# Minibinder design against a CDI immunity protein domain-containing protein from Bacilli

Target sequence: MNRKYELQERKEDIDHLMSIYFDFINGTYLEVALKCFAAREGYGQEIIFAFFHSDLDDFDSAHLPRPLDDKHVLIELGYPAVEIEQLAFLDFKTFYHYLEENVKKEVEINPEKTRLNDLLAEVKCSLYDRAF

Starting binder sequence: MILSERVLRLRRMINFDRLSPERQAIFEGLEDMLEEMVSSSREESRKLYSEFLEDNPDLSDDNKDFVFRVFRAFSRQLRFRR

The predicted pose of the binder on its target:
């Protein structure tokens, strides 16, 4: 069965996809998401998802335009928000920078949420850890 | 049949009332599968999906794709329940 996809490769298209991600993943859900990412586990809600390699099995992988390796995160905007799925494959550095930008904005608005900075540091250690 | 809140939510999200009559009928045929998925593992859910396709061999390619998209959307929602 052939699937149609819109692979997002331009910066502005990826920015838009990530803006949708954070529209859904905010408040206490952002804390949950950061804990997941520190464990290299995905998180998402309703129509917008982030996946790591360990989140996808052979069935899931068979329905992608390319395999998700253990050095990238897959961002998916799916049905029913769109008829044609929008996908972005982000290396960990790029993904982390989106997280960092979003956490900075959140802490500027809510300075008491310093826990987000601690969680972000755990994510950085996880995503940049090359010793394990 | 009384549908769980999870399936009713999916029905609202796909905008059931705006689907073609053909897609409405297909979705209604999926409702038993979707309800069983709520209490099933990911592997059990895939078997349910495969059985649905086997039981409905005359679906067009477009309708099989619709079934897959509904199945995947619901699977993802069940996986990330909060």
């Amino acid at each position: 069965m052939n699937r149609k996809y819109e692979l997002q490769e331009r910066k502005e298209d990826i920015d838009h996809l990530m803006s949708i991600y954070f529209d859904f993943i905010n408040g206490t859900y952002l804390e949950v998401a950061l804990k997941c990412f520190a464990a290299r586990e995905g998180y998402g809600q309703e129509i917008i998802f982030a996946f790591f390699h360990s989140d996808l099995d052979d069935f899931d992988s068979a329905h992608l335009p390319r395999p998700l390796d253990d050095k990238h995160v897959l961002i998916e905007l799916g049905y029913p928000a769109v008829e044609i799925e929008q996908l972005a494959f982000l290396d960990f550095k790029t993904f982390y920078h989106y997280l960092e930008e979003n956490v900075k904005k959140e802490v500027e608005i809510n300075p008491e949420k310093t826990r987000l900075n601690d969680l972000l540091a755990e994510v950085k250690c996880s995503l940049y850890d090359r010793a394990f | 049949m009384i549908l769980s809140e999870r399936v009713l939510r999916l029905r609202r999200m796909i905008n059931f009332d705006r689907l073609s009559p053909e897609r409405q009928a297909i979705f209604e045929g999926l409702e038993d599968m979707l309800e069983e998925m709520v209490s099933s593992s990911r592997e059990e859910s895939r078997k349910l999906y495969s059985e649905f396709l086997e039981d409905n061999p005359d679906l067009s390619d477009d309708n099989k794709d619709f079934v897959f998209r509904v199945f995947r959307a619901f699977s993802r929602q069940l996986r990330f329940r909060r």

All structures were modelled, and whether a replacement strengthened, weakened or preserved binding was decided by computation, not measurement.

## Trial 1: R46N, V70F, F80V

Binder R46 paired with target D57 and lay against F59, binder V70 grazed target Y79, and binder F80 nestled among target G42, Y43, G44, F49 and F51. Replacing all three greatly reduced predicted binding. No reliable bound arrangement emerged, so new contacts could not be read. Losing both a salt bridge and a well-surrounded ring was a plausible cause.

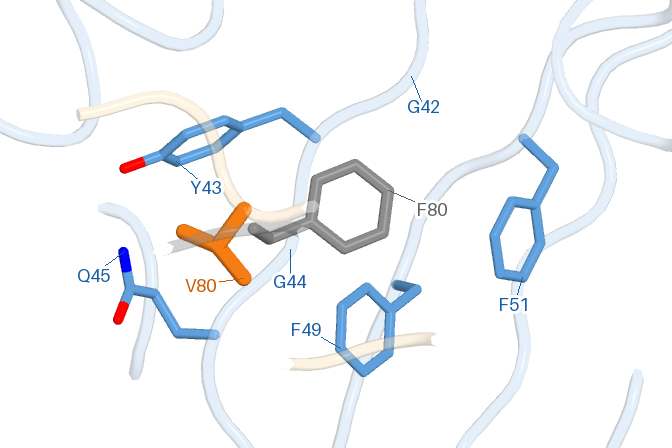
F80V beside target G42, Y43, G44, Q45, F49 and F51, with the old side chain gray, the new one orange and target residues blue. Only one of the repeated predictions is pictured each time, with dashes for its possible hydrogen bonds; the description keeps to bonds found in a majority of the models.

## Trial 2: D65P, R69N, R76E

On binder helix 4, D65, R69 and R76 formed salt bridges with target R3, E83 and E76, respectively. The replacements loosened the modelled grip. All three bridges disappeared, and the new glutamate, though still against target F49 and F51, sat near target E76. Charge repulsion probably added to the cost.

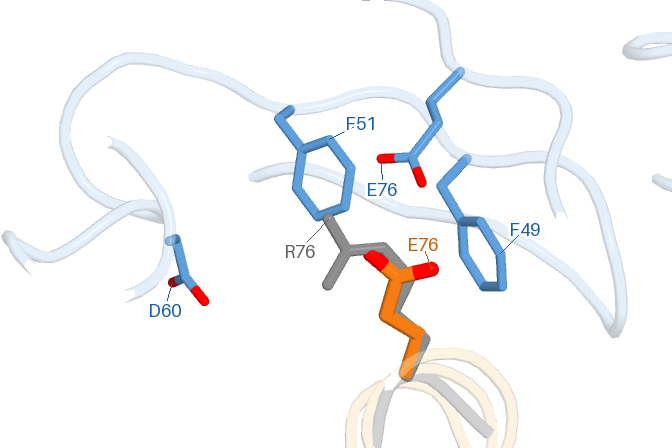
R76E with target F49, F51, D60 and E76.

## Trial 3: R69M, R82Q

Binder R69 rested on target Y79 while pairing with E83, and the binder's terminal R82 touched target Y29. Predicted affinity improved, and this variant became the parent sequence. M69 lay against both target Y79 and E83, whereas Q82 only brushed Y29. Methionine's flexible, nonpolar chain may have suited the tyrosine surface, although neither replacement was tested separately.

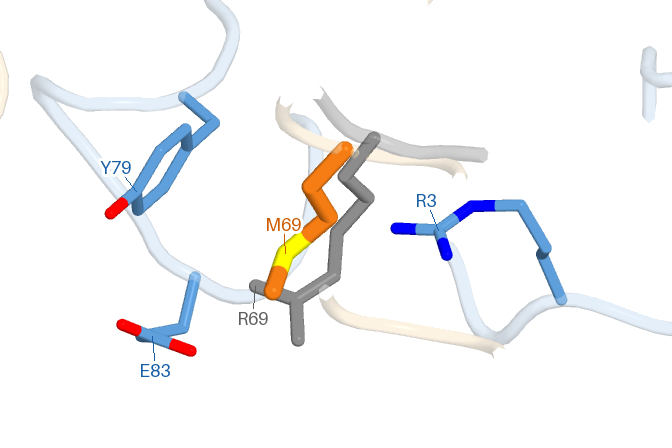
R69M with target R3, Y79 and E83.

## Trial 4: F66S, F68T, R72K

In binder helix 4, F66 touched target Y79, F68 covered target M1, R3 and H63, and R72 bridged target E76 and E85. The variant was classed as strongly affinity-lowering in the model. S66 had no lasting contact, T68 scarcely reached target H63, and K72 paired only with target E85. Exchanging two rings for small polar groups probably removed too much packing.

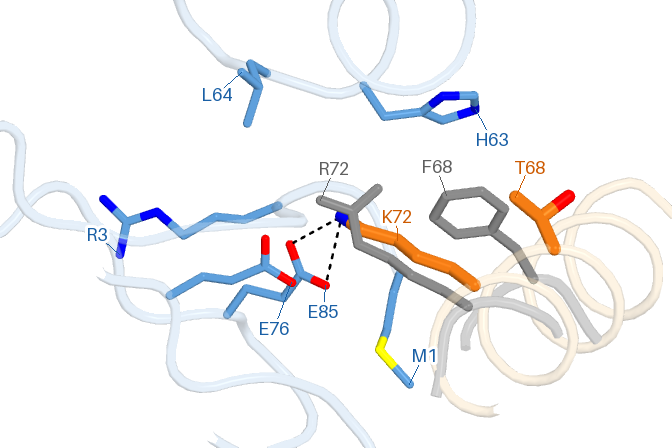
R72K and F68T with target M1, R3, H63, L64, E76 and E85.

## Trial 5: L19M, R23L

Binder L19, in a loop, grazed target Y79, and R23 in helix 2 paired with target E83. This variant was expected to bind less tightly than the parent sequence. M19 remained peripheral and L23 lost touch with the target, while binder F66 and M69 also shed contacts. The missing salt bridge was the likeliest explanation.

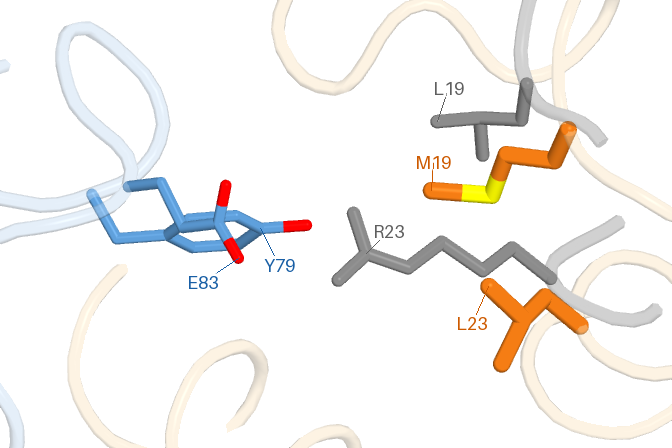
L19M and R23L with target Y79 and E83.

## Trial 6: V70D, A73F, R76K

Binder V70 and A73 bordered target Y79, while binder R76 lay on target F49 and F51 and bridged D60 and E76. The replacements reduced predicted binding. D70 hydrogen-bonded to target Y79 and F73 reached target E46, Y79 and P80, but lysine lost the D60 bridge. Binder M13, R23 and M69 lost contacts too, suggesting that the larger ring displaced its neighbours.

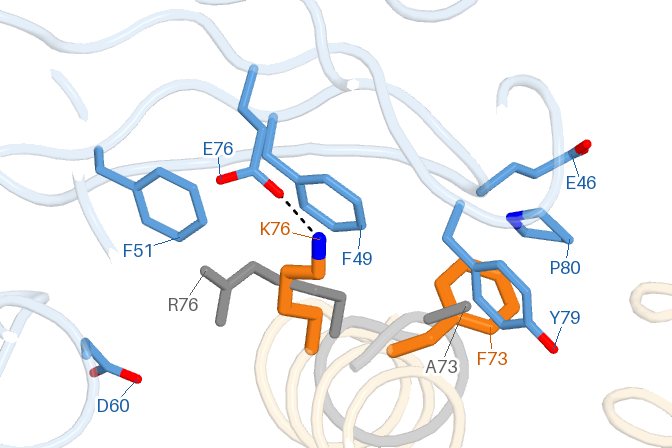
R76K and A73F with target E46, F49, F51, D60, E76, Y79 and P80.

## Trial 7: I14V, D65E

I14 in binder helix 1 sat against target Y79 and P80, and binder D65 paired with target R3. The computed grip stayed about as it was, and the parent sequence was retained. V14 touched the same residues, and E65 kept the bridge while adding some packing. Both conservative replacements apparently preserved the relevant chemistry.

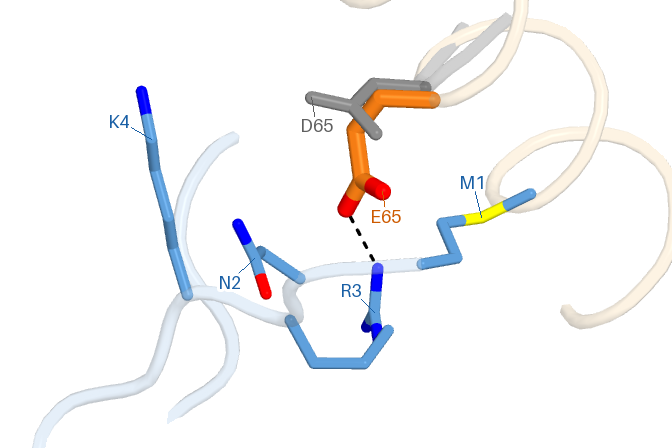
D65E with target M1, N2, R3 and K4.

## Trial 8: R9H, I14V, F66Y

Binder R9 formed a salt bridge with target E46, binder I14 touched target Y79 and P80, and binder F66 leaned on Y79. Predicted affinity rose, and all three replacements were carried forward. H9 hydrogen-bonded to target E46, V14 kept its contacts, and Y66 added a hydrogen bond to target Y79. Since I14V had appeared in a neutral trial, H9 or Y66 seemed the likelier contributor.

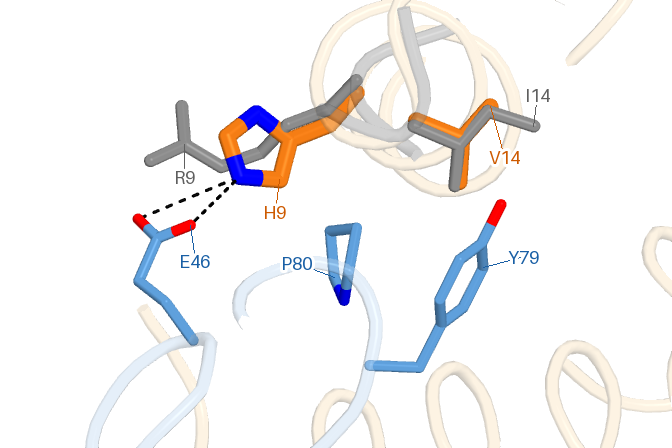
I14V and R9H with target E46, Y79 and P80.

## Trial 9: M13W, A73T, R76T

Binder M13 contacted target E46 and P80, binder A73 touched target Y79, and binder R76 spanned the target's F49, F51, D60 and E76. The computation marked this variant as affinity-lowering. W13 reached target F24, E46 and I47, and T73 hydrogen-bonded to the target Y79 backbone. These gains probably failed to offset the two salt bridges lost at binder position 76 and the lost hydrogen bond from binder Y66.

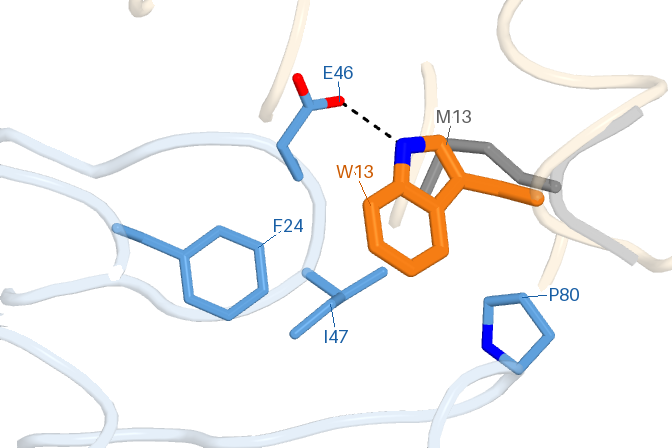
M13W with target F24, E46, I47 and P80.

## Trial 10: F71W, F80Y

Binder F71 rested on target F59, and binder F80 occupied the patch around target F49 and F51. The variant was predicted to bind about as tightly as the parent sequence, which stayed in place. Both new rings kept the old contacts, suggesting that these sites accepted a somewhat larger aromatic group without rewarding it.

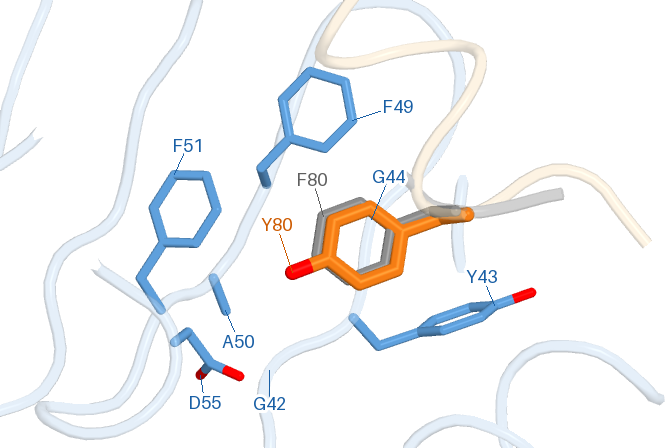
F80Y with target G42, Y43, G44, F49, A50, F51 and D55.

## Trial 11: E28L, R72F

E28 in binder helix 2 had no persistent target contact, while binder R72 bridged target E76 and E85. The replacements improved predicted binding and entered the parent sequence. L28 stayed off the interface, F72 lay against target R3 and E85, and binder R46 gained a bridge to target D60. A ring against the long arginine side chain may have outweighed the lost charge pairs, though an indirect effect of L28 remained possible.

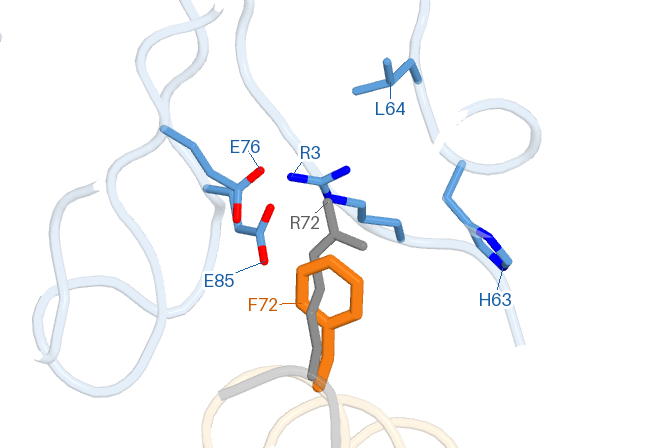
R72F with target R3, H63, L64, E76 and E85.

## Trial 12: R76L, R79Q, F80Y

Binder R76 bridged target D60 and E76, binder R79 engaged target D60 and the D55 backbone, and binder F80 lay on the target's aromatic patch. The modelled grip loosened drastically, leaving no dependable complex to inspect. Because F80Y had been tolerated earlier, suspicion fell on removing two positive charges from this acidic region.

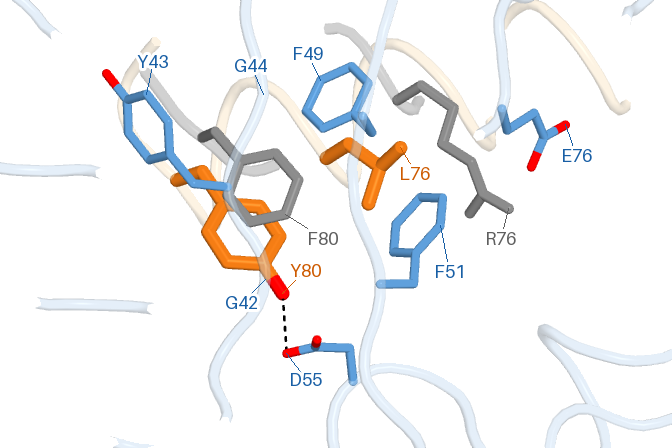
F80Y and R76L with target G42, Y43, G44, F49, F51, D55 and E76.

## Trial 13: Y66R, F80I

Binder Y66 packed against and hydrogen-bonded to target Y79, and binder F80 covered target G42 through G44, F49 and F51. Predicted affinity fell sharply. R66 left Y79 and merely skimmed target E83, while I80 lost target G42. Binder R42 and R46 also lost their bridges to target D60. Removing both rings may have unsettled the wider interface.

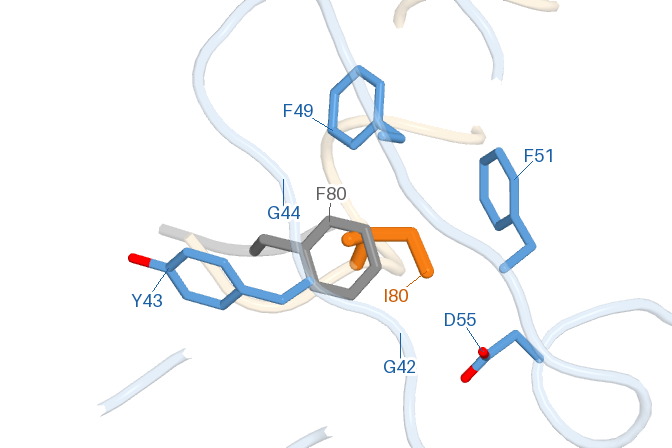
F80I with target G42, Y43, G44, F49, F51 and D55.

## Trial 14: M13V, Y66W, F72L

Binder M13 touched target E46 and P80, binder Y66 engaged target Y79, and binder F72 lay on target R3 and E85. The model rated the variant strongly affinity-lowering. V13 lost target E46, W66 kept a hydrogen bond but not the packing, and L72 hardly reached either partner. Nonpolar character apparently could not substitute for reach and shape.

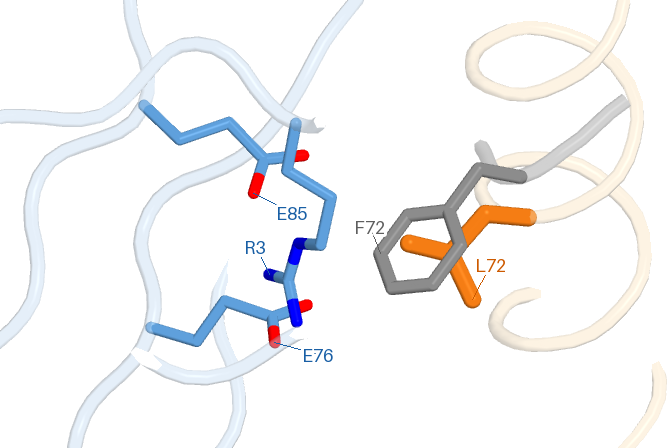
F72L with target R3, E76 and E85.

## Trial 15: V14I, V70Y, F72R

Binder V14 contacted target Y79 and P80, binder V70 grazed Y79, and binder F72 touched target R3 and E85. This variant was expected to bind far less tightly than the parent sequence. I14 kept the same contacts, and R72 recovered its bridges to target E76 and E85. Y70 settled against target Y79 while binder Y66 lost it, suggesting competition for one surface, though reversing R72F may also have mattered.

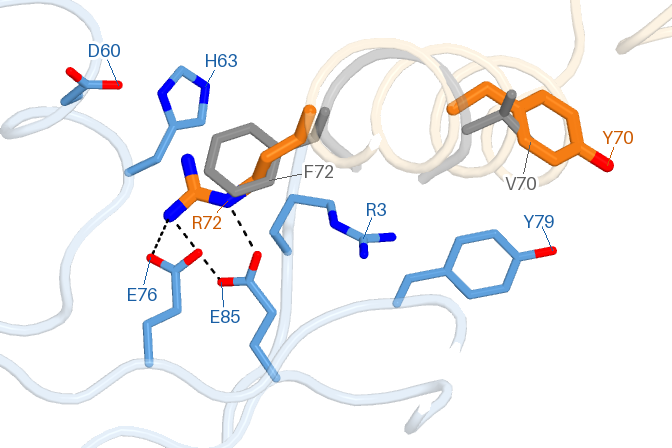
F72R and V70Y with target R3, D60, H63, E76, Y79 and E85.

## Trial 16: Y66F, A73R

Binder Y66 and A73 both touched target Y79, the former also through a hydrogen bond. The replacements greatly reduced predicted binding. F66 lost that bond, whereas R73 gained a bridge to target E76 and hydrogen bonds to the target's E46 and Y79 backbones. Binder R46, M69 and F80 each lost a contact. The new bonds did not explain the outcome; crowding at binder position 73 was one possibility.

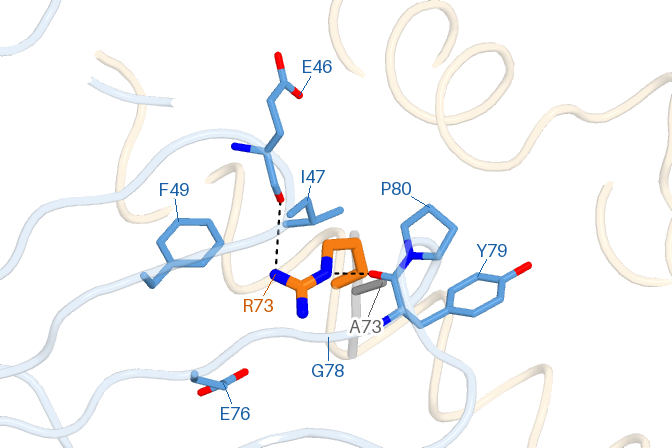
A73R with target E46, I47, F49, E76, G78, Y79 and P80.

## Trial 17: L10Y, N63G, Q77F

Binder L10 in helix 1 and N63 in helix 4 had no stable target contacts, while binder Q77 touched target E46 and hydrogen-bonded to its backbone. The computed grip tightened, making this the new parent sequence. Y10 reached target P80, F77 lay against target E46 without the hydrogen bond, and G63 stayed clear. Added ring packing was a plausible cause, but no replacement was isolated.

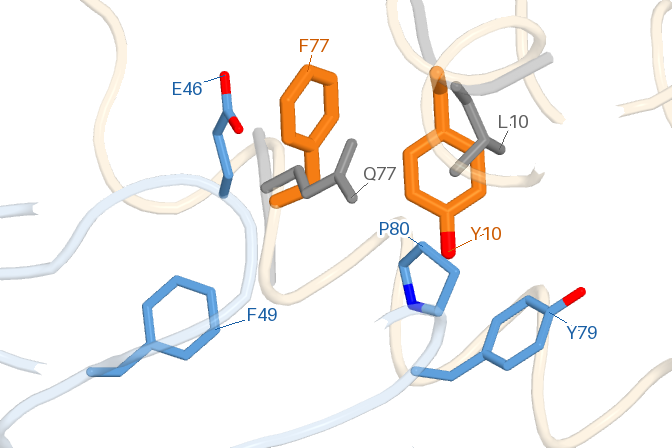
Q77F and L10Y with target E46, F49, Y79 and P80.

## Trial 18: A25R, R46H, M69I

Binder A25 lay off the interface, R46 in binder helix 3 bridged target D57 and D60 beside F59, and binder M69 touched target Y79 and E83. Predicted affinity worsened. R25 found no partner, H46 kept only target F59, and I69 kept only target Y79. Shorter and mostly uncharged, histidine probably served the aspartate pair poorly.

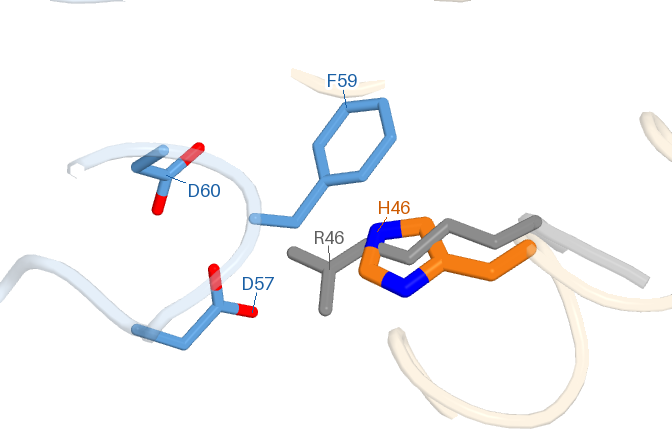
R46H with target D57, F59 and D60.

## The best design and what the predictions favored

The trial 17 variant was best, with a confidently modelled interface and far stronger predicted binding than the start. It carried R9H, L10Y, I14V, E28L, N63G, F66Y, R69M, R72F, Q77F and R82Q.

Final binder sequence: MILSERVLHYRRMVNFDRLSPERQAIFLGLEDMLEEMVSSSREESRKLYSEFLEDNPDLSDDGKDYVFMVFFAFSRFLRFRQ

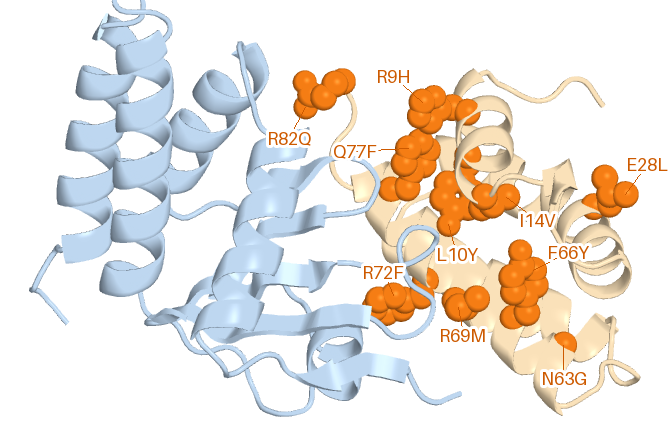
The final complex, with the target pale blue, the binder pale orange and side chains differing from the start as orange spheres.

The predictions favored positive charge toward the target's acidic residues: binder R42 and R46 at D57 and D60, binder R76 at D60 and E76, and binder R23 at E83. Every variant replacing R76 fared worse, even with lysine, although other replacements always came along.

Elsewhere they favored aromatic packing: phenylalanine or tyrosine at binder position 80 against target G42 through G44, F49 and F51, a ring at binder position 71 on target F59, and binder F68 and F72 near target R3. Around target E46, Y79 and P80, they favored a close fit from binder H9, Y10, M13, V14, Y66, M69 and F77, with small residues at 70 and 73.

With most replacements tested in groups, these preferences remained inferences. The predictions argued against adding bulk beside target Y79, shrinking the interface rings, or accepting new contacts at the expense of established ones.